The surface this binder covers on photosystem reaction center subunit H, from unclassified Thermoplasmata, combines the edge of a strand with a neighbouring helical stretch. Hydrophobic side chains lie between the two, and acidic ones sit around the rim.

Target sequence: MMDMVEEVTSFINLPVYTSRGMYVGQVNSVILDVEKTRLDSLLLSNTNPTIVEGSAKVAVPYRWVSAIGDIIILGHFPEKVSRASEEGEE

Starting minibinder, 63 residues: MSKEKWKKVLEELKKLIEERGAEEYIVEEDEEKGEATIEVRMKDRRLYLYLRKDGKLYVKVLN

Predicted starting complex, target first:
């Protein structure tokens, strides 16, 4: 758990792109699931208004991440993302 | 998560923060909501941790 907290601080403020090189946003926060002891999602801010309506903050499931270095690359990303991030709650 | 488990996780977070050399930290507990925040001052940065009762822990860097 706590090694994970320290490690994920390095993700904060990293830019996030699709595998095709499209900018999605910047990591605002990392969300951990303490019960399952795993990364849950990345909360993105400063999101690209071309793909995220109104440049809204978007929670991206961590399973979509393909690579992390100086930037983050998503291996999966829908063509258009709505503000309704709660669709995944159901 | 249970209130007992939530409090246990909070105490573990405090211990780790101290072990990793935090200069200071401030904990605010809201027992009514079952939530807590920890603001941690490290030598070169500040961290914000937010532990919710649903078992999600938000990690953010403050500058």
């Amino acid at each position: 758990m706590m090694d994970m907290v320290e490690e994920v601080t390095s993700f904060i403020n990293l830019p996030v792109y699709t595998s095709r090189g499209m900018y999605v946003g910047q990591v605002n926060s990392v969300i951990l699931d303490v019960e399952k002891t795993r990364l849950d999602s990345l909360l993105l801010s400063n999101t690209n208004p071309t793909i995220v309506e109104g440049s809204a903050k978007v929670a991206v499931p961590y399973r979509w991440v393909s690579a992390i270095g100086d930037i983050i690359i998503l291996g999966h990303f829908p063509e258009k993302v709505s503000r309704a991030s709660e669709e995944g709650e159901e | 998560m249970s209130k007992e488990k939530w409090k246990k996780v909070l105490e573990e977070l405090k211990k780790l923060i101290e072990e990793r050399g935090a200069e200071e930290y401030i904990v605010e507990e809201d027992e009514e909501k079952g939530e807590a925040t920890i603001e941690v001052r490290m030598k070169d940065r500040r961290l914000y941790l937010y532990l919710r009762k649903d078992g999600k822990l938000y990690v953010k860097v403050l500058n």

All structures here, and every gain, loss or lack of change in binding, are computed estimates rather than measurements.

At the start, the binder's strand 4 pairs with the target's strand edge: binder G55, L57 and V59 form backbone hydrogen bonds with target V34, L32 and V30, respectively. From the binder's helix 1, L16 rests on target M2 and R20 forms a salt bridge with target E6. Each trial edits the best design so far, called the reference, and is compared with it.

Problem 1. What does L49T, in the binder's strand 3, do?

Solution. Predicted binding is reduced, and the edit is dropped. Leucine only grazes target V5, and threonine has no lasting contact with the target. The smaller, more polar side chain probably leaves this hydrophobic spot less well covered.

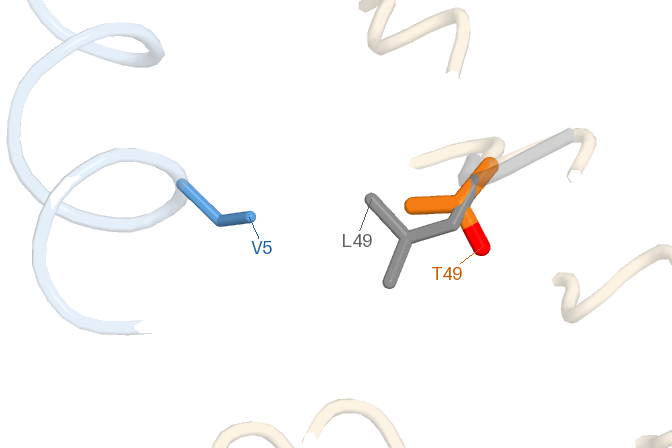
L49T beside target V5, with the old side chain in gray, the new one in orange and the target residue in blue. Dashes in these pictures mark polar contacts in a single prediction; only those that persist from model to model count as bonds in the text.

Problem 2. How does the binder fare with L57Q and V61L, both in strand 4?

Solution. It underperforms badly in silico, so the reference stays. Binder L57 normally lies against target L32 and V34, and binder V61 against target I12, but the variant cannot be placed reliably. A polar amide among hydrophobic side chains is a plausible cause, though the two edits are not separated.

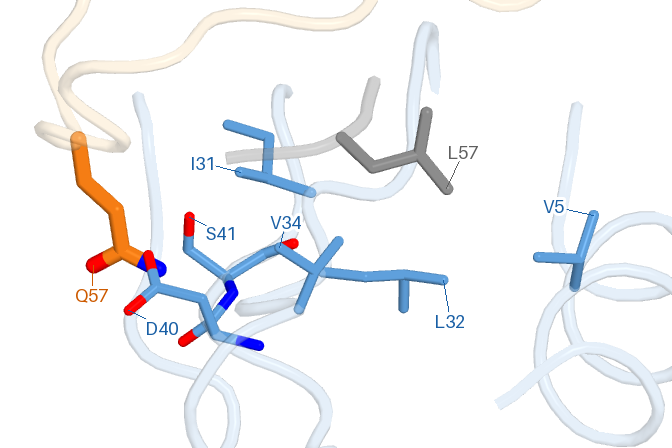
L57Q, with the variant laid onto the earlier design's pose, among target V5, I31, L32, V34, D40 and S41.

Problem 3. What happens when R45L removes a charge from a binder loop?

Solution. Predicted binding is essentially unchanged, and the edit is not kept. Arginine merely brushes target T9, and leucine finds no regular partner, which suggests that this position contributes little.

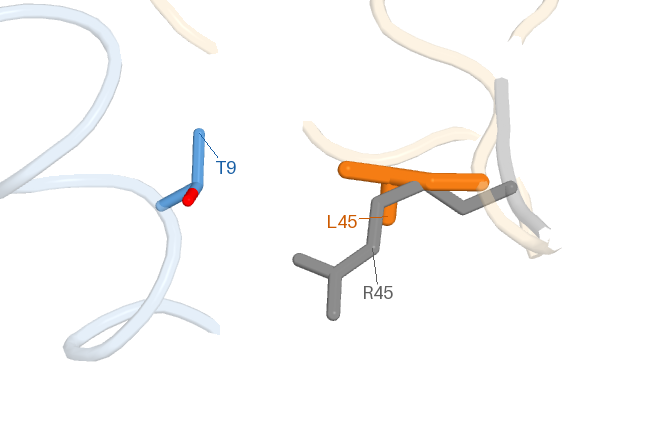
R45L near target T9.

Problem 4. What follows from K56Y and K60H, which replace the lysines of the binder's strand 4?

Solution. The pair is expected to be about neutral, and the reference stands. Binder K56 lies against target I31 and D40 and forms salt bridges with D33 and D40. Tyrosine gives up the bridges but rests against the same residues. Binder K60 only skims target I12, N28 and S29, whereas histidine contacts N28 and hydrogen bonds to its backbone. The new contacts may offset the lost charge pairing.

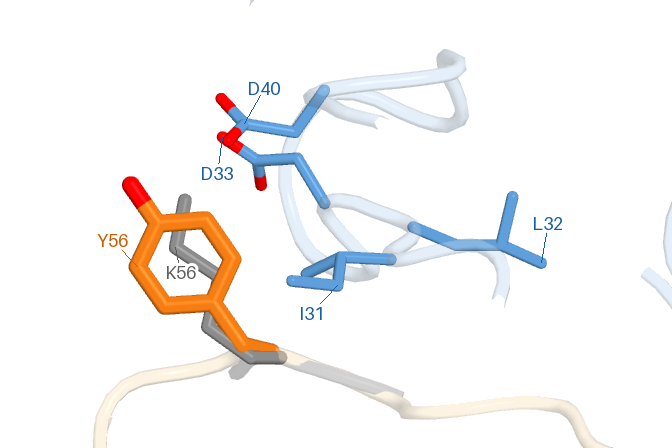
K56Y with target I31, L32, D33 and D40.

Problem 5. And if the same binder positions receive K56F and K60V?

Solution. Predicted binding is reduced, so both lysines stay. F56 touches target I31, D33 and D40, as tyrosine does, without lysine's salt bridges, and V60 settles against target S29. Phenylalanine may suit acidic neighbours poorly, and valine lacks histidine's hydrogen bond; either edit could be responsible.

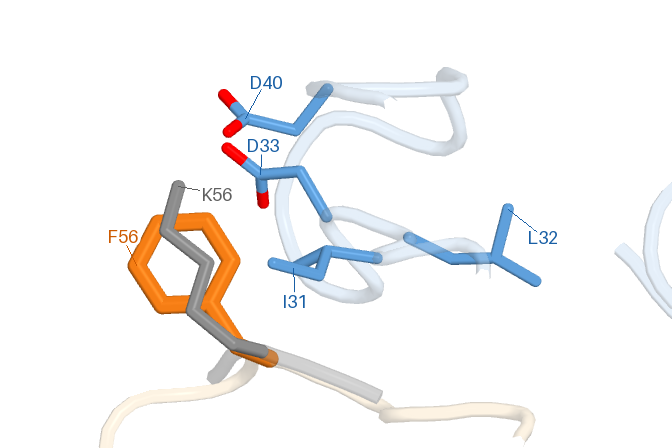
K56F with target I31, L32, D33 and D40.

Problem 6. What is the combined effect of L16N, R45S, L47R and L57D on the binder?

Solution. Predicted binding is greatly reduced, and none is kept. No dependable bound arrangement emerges. In the reference, binder L16 covers target M2, binder L57 meets target L32 and V34, and binder R45 and L47 graze target T9. Burying aspartate at 57 is likely costly, in line with the glutamine trial, but the other edits may share the blame.

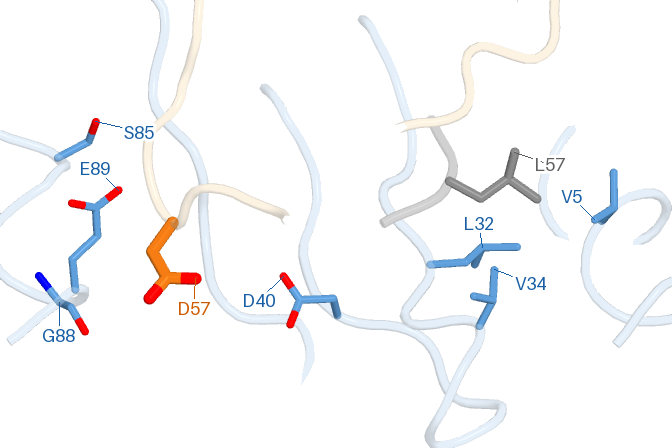
L57D, with the variant laid onto the earlier design's pose, near target V5, L32, V34, D40, S85, G88 and E89.

Problem 7. How does R20K, in the binder's helix 1, compare?

Solution. It runs about level with the reference in silico, and arginine stays. Both side chains lie against target E6 and form a salt bridge with it, so the positive charge seems to matter more than the group carrying it.

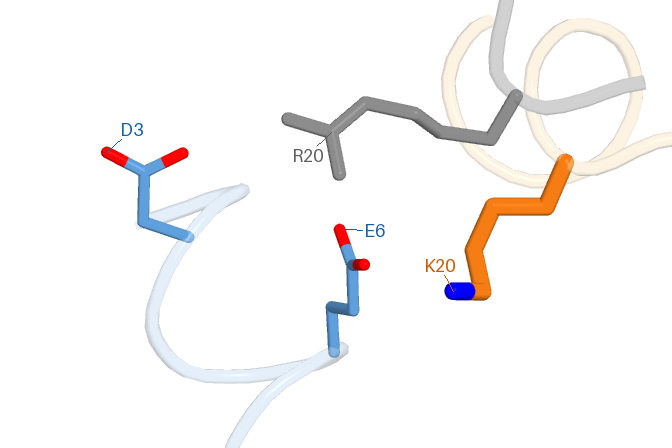
R20K with target D3 and E6.

Problem 8. What do L16F in the binder's helix 1 and K60N in its strand 4 bring?

Solution. Predicted binding is improved, and both edits enter the reference. Leucine contacts target M2, while phenylalanine reaches V5 as well. Asparagine, like lysine, only skims target I12, N28 and S29. Broader hydrophobic coverage by the ring is the likelier explanation, although this trial does not isolate it.

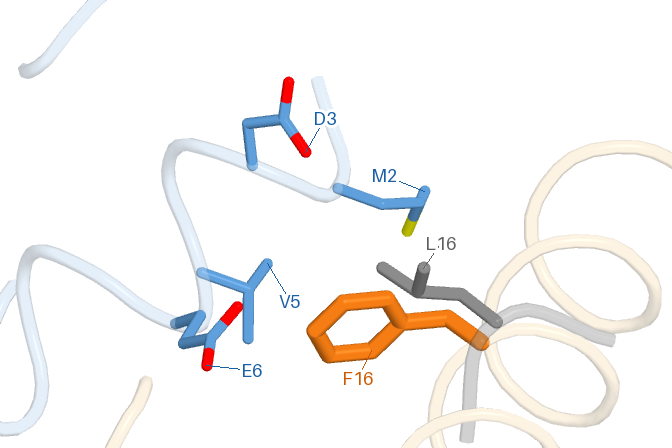
L16F with target M2, D3, V5 and E6.

Problem 9. Where do K5E, F16L, D54F and G55S take the binder?

Solution. The variant falls far below the reference in silico and is set aside. Its position on the target is uncertain, so only the old contacts offer clues. Binder K5 and D54 graze target E35, which a new glutamate might repel. F16L removes the ring from target M2 and V5. Binder G55 makes a backbone hydrogen bond with target V34, and serine might disturb that geometry.

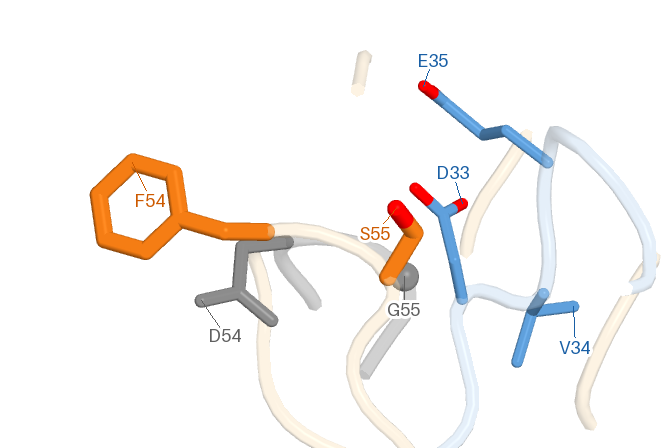
G55S and D54F near target D33, V34 and E35.

Problem 10. What results from M1K, F16V, L47S and V59Y in the binder?

Solution. These edits are expected to hurt severely, and the reference holds. Binder positions 1 and 47 lose touch with target E35 and T9, respectively, and V16 keeps target M2 but not V5. Y59 retains the backbone bond to target V30 and contact with V5 and V8, but trades L32 for T9, to which it hydrogen bonds.

Elsewhere, binder K5 and N60 gain target E35 and S29, while binder L13, L57 and V61 lose target M2, V34 and T9, respectively. Hydrophobic packing appears to loosen across the interface, with no single edit shown to be the cause.

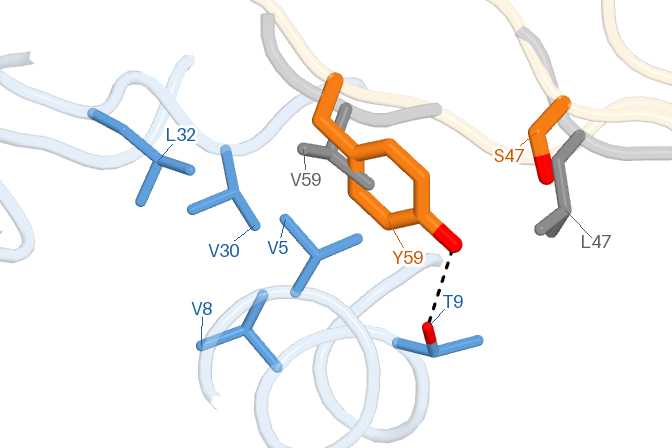
V59Y and L47S with target V5, V8, T9, V30 and L32.

Problem 11. What does K5R do in the binder's helix 1?

Solution. Predicted binding is about unchanged, so lysine remains. Lysine brushes target E35, and arginine brushes both V34 and E35. Neither engages the target firmly.

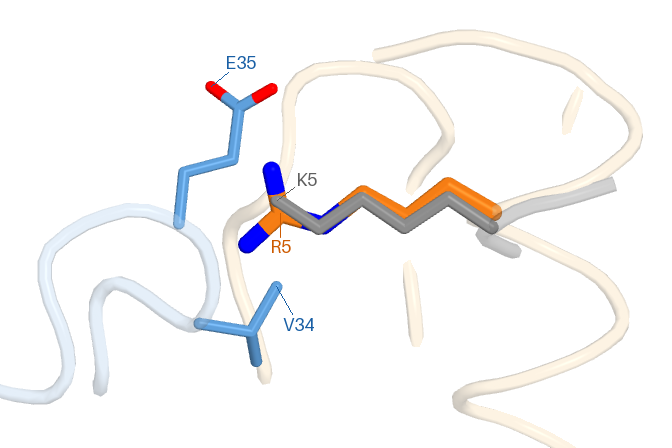
K5R near target V34 and E35.

Problem 12. How does the binder respond to W6M and E12D in helix 1, with L49F and R52A in strand 3?

Solution. It outperforms the reference in silico, and all four edits are carried forward. Glancing contacts become real packing: binder D12 against target M2, and binder F49 against target V5. Binder positions 6 and 52 have no persistent target contact before or after, while binder V59 loses target V5 and L32. A benefit from hydrophobic bulk at 49 would fit the threonine result, but the credit belongs to the set.

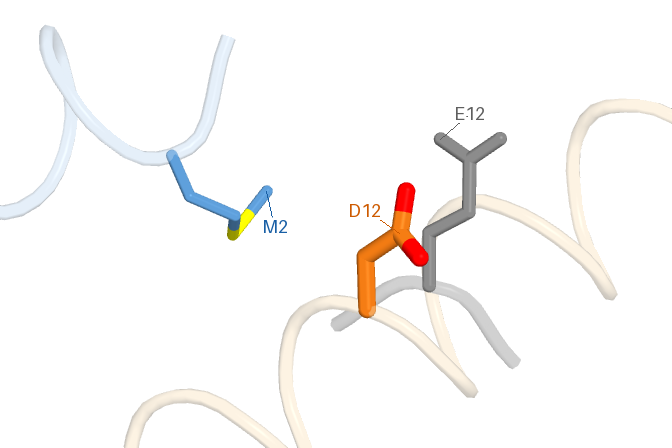
E12D beside target M2.

Problem 13. What comes of enlarging two side chains in the binder's helix 1, with V9L and L13F?

Solution. Predicted binding is sharply reduced, and neither edit is kept. Binder position 9 shifts from the target's M1 to its V34, which the binder's own M1 now also contacts. F13 meets target M2 and V5, just as leucine does. These contacts do not explain so large a loss; crowding within the binder is one possibility.

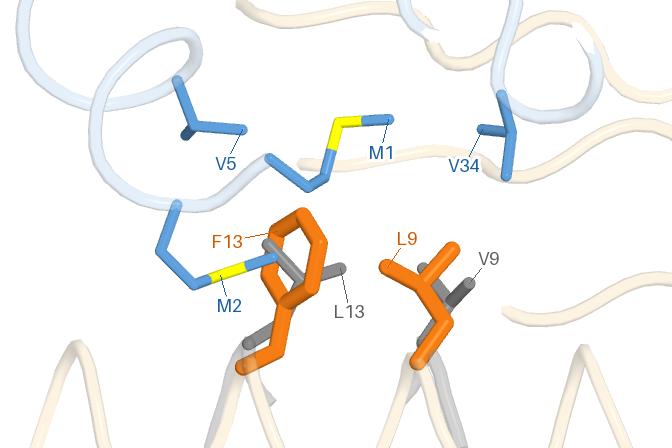
L13F and V9L with target M1, M2, V5 and V34.

Problem 14. What should we expect from F16M and N60V in the binder?

Solution. The pair underperforms in silico and is discarded. Methionine reaches target M2, V5 and E6, as phenylalanine now does, and valine replaces asparagine's faint contacts with packing on target S29. The contacts leave the loss unexplained. A flexible chain may cover the helix less well than a ring, but valine at 60 also appears in an earlier losing pair.

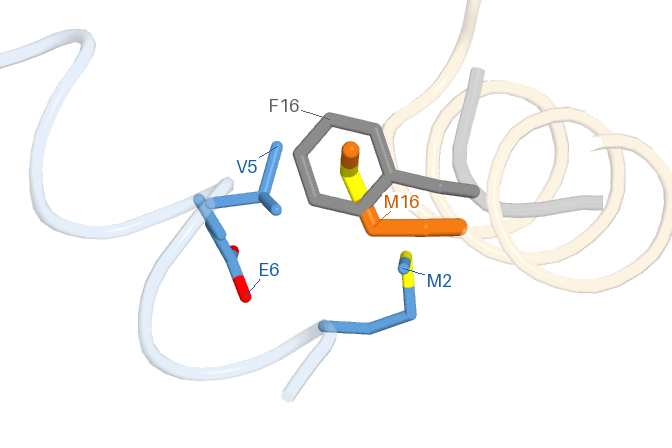
F16M with target M2, V5 and E6.

Problem 15. How do K5S, R20H, V59P and N60Q affect the binder?

Solution. They are expected to hurt greatly, and the reference stays. The variant has no trustworthy placement. Binder V59 ordinarily touches target V8 and pairs with the backbone of V30; proline lacks an amide hydrogen and probably disrupts that pairing. Histidine, mostly uncharged, is also unlikely to preserve binder R20's salt bridge with target E6. Binder K5 and N60 have only faint contacts to lose.

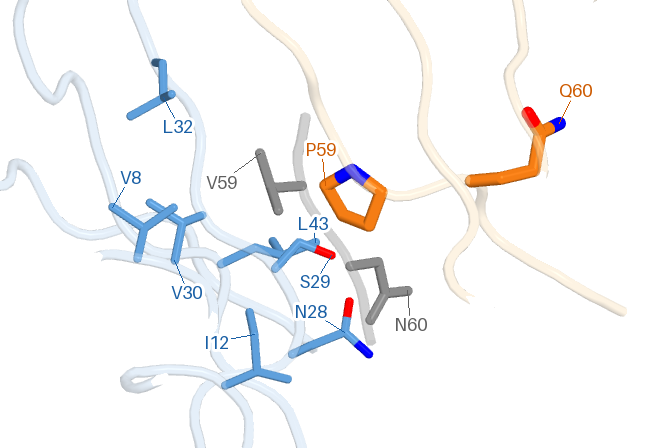
V59P and N60Q, with the variant laid onto the earlier design's pose, near target V8, I12, N28, S29, V30, L32 and L43.

Problem 16. What is the effect of L62S, in the binder's strand 4?

Solution. Predicted binding is improved, and this variant becomes the reference. Neither leucine nor serine keeps contact with the target. Elsewhere, however, binder V9 gains packing against target V34, and binder N60 gains a hydrogen bond to the backbone of target N28. The benefit seems indirect, perhaps a small change in how the binder sits.

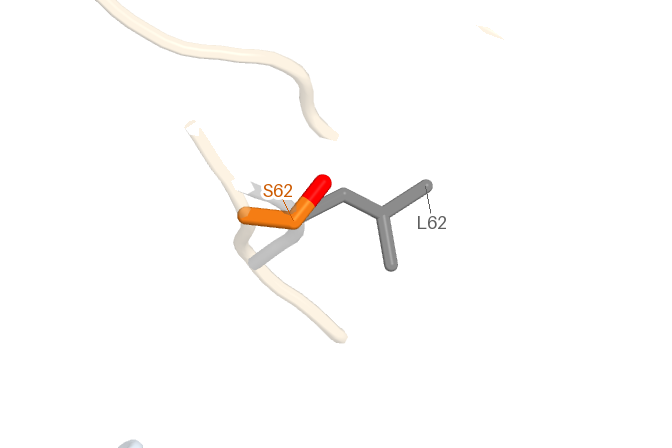
L62S, with no target residue close enough to be drawn.

Problem 17. What does F16K do in the binder's helix 1?

Solution. It underperforms by a wide margin in silico, so phenylalanine stays. The ring spans target M2, V5 and E6, whereas lysine holds only M2. Binder D12 also loses target M2, and binder V59 loses target V8. Despite the nearby acids, this position apparently needs hydrophobic coverage more than positive charge.

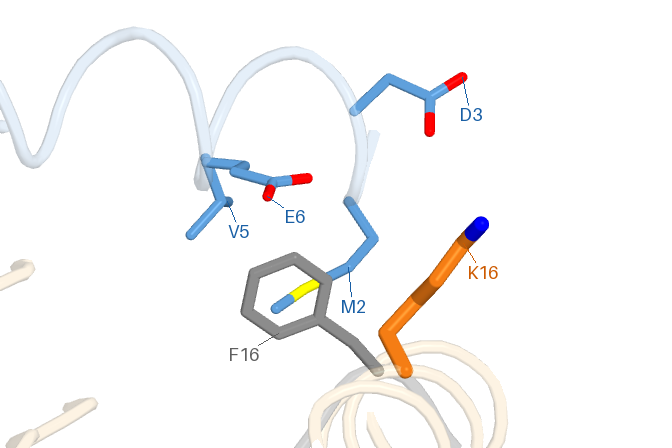
F16K with target M2, D3, V5 and E6.

The best design overall comes from trial 16. It carries W6M, E12D, L16F, L49F, R52A, K60N and L62S, its interface is modelled with confidence, and its predicted binding is greatly improved over the start.

Final sequence: MSKEKMKKVLEDLKKFIEERGAEEYIVEEDEEKGEATIEVRMKDRRLYFYLAKDGKLYVNVSN

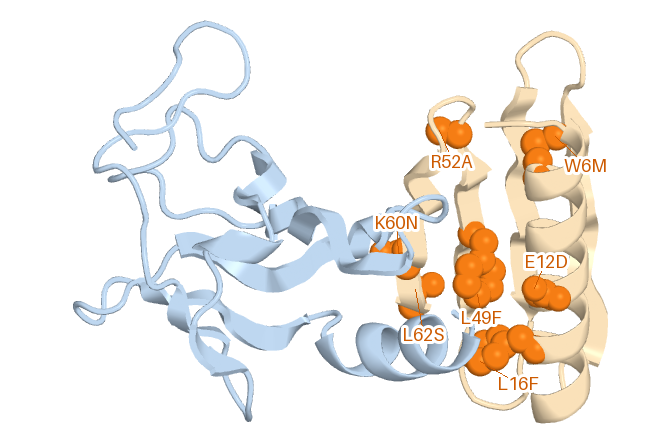
The whole final complex, with the target in pale blue, the binder in pale orange and the side chains that differ from the start as orange spheres.

What, then, does this target want? The predictions favor a binder strand that pairs with target V34, L32 and V30 through the backbones of G55, L57 and V59. Along that strand, they favor leucine at 57 against target L32 and V34, and compact valines at 59 and 61 against target V8, T9 and I12, although these were changed only alongside other edits. Binder L51 and Y58, never edited, add packing on target V34 and I31.

Over target M2 and V5, the predictions favor hydrophobic coverage, most clearly phenylalanine at binder position 16, probably supported by phenylalanine at 49 and leucine at 13. At the rim, either arginine or lysine at binder position 20 serves target E6. Binder K56 pairs with target D33 and D40, though tyrosine is tolerated together with H60, and asparagine or histidine at binder position 60 can hydrogen bond to target N28. Serine is preferred to leucine at binder position 62.

The predictions disfavor lysine at binder position 16 and threonine at 49. On the less certain evidence of combined edits, they also argue against polar or charged side chains at 57, proline or tyrosine at 59, valine at 60, replacing G55, and enlarging 9 and 13 together.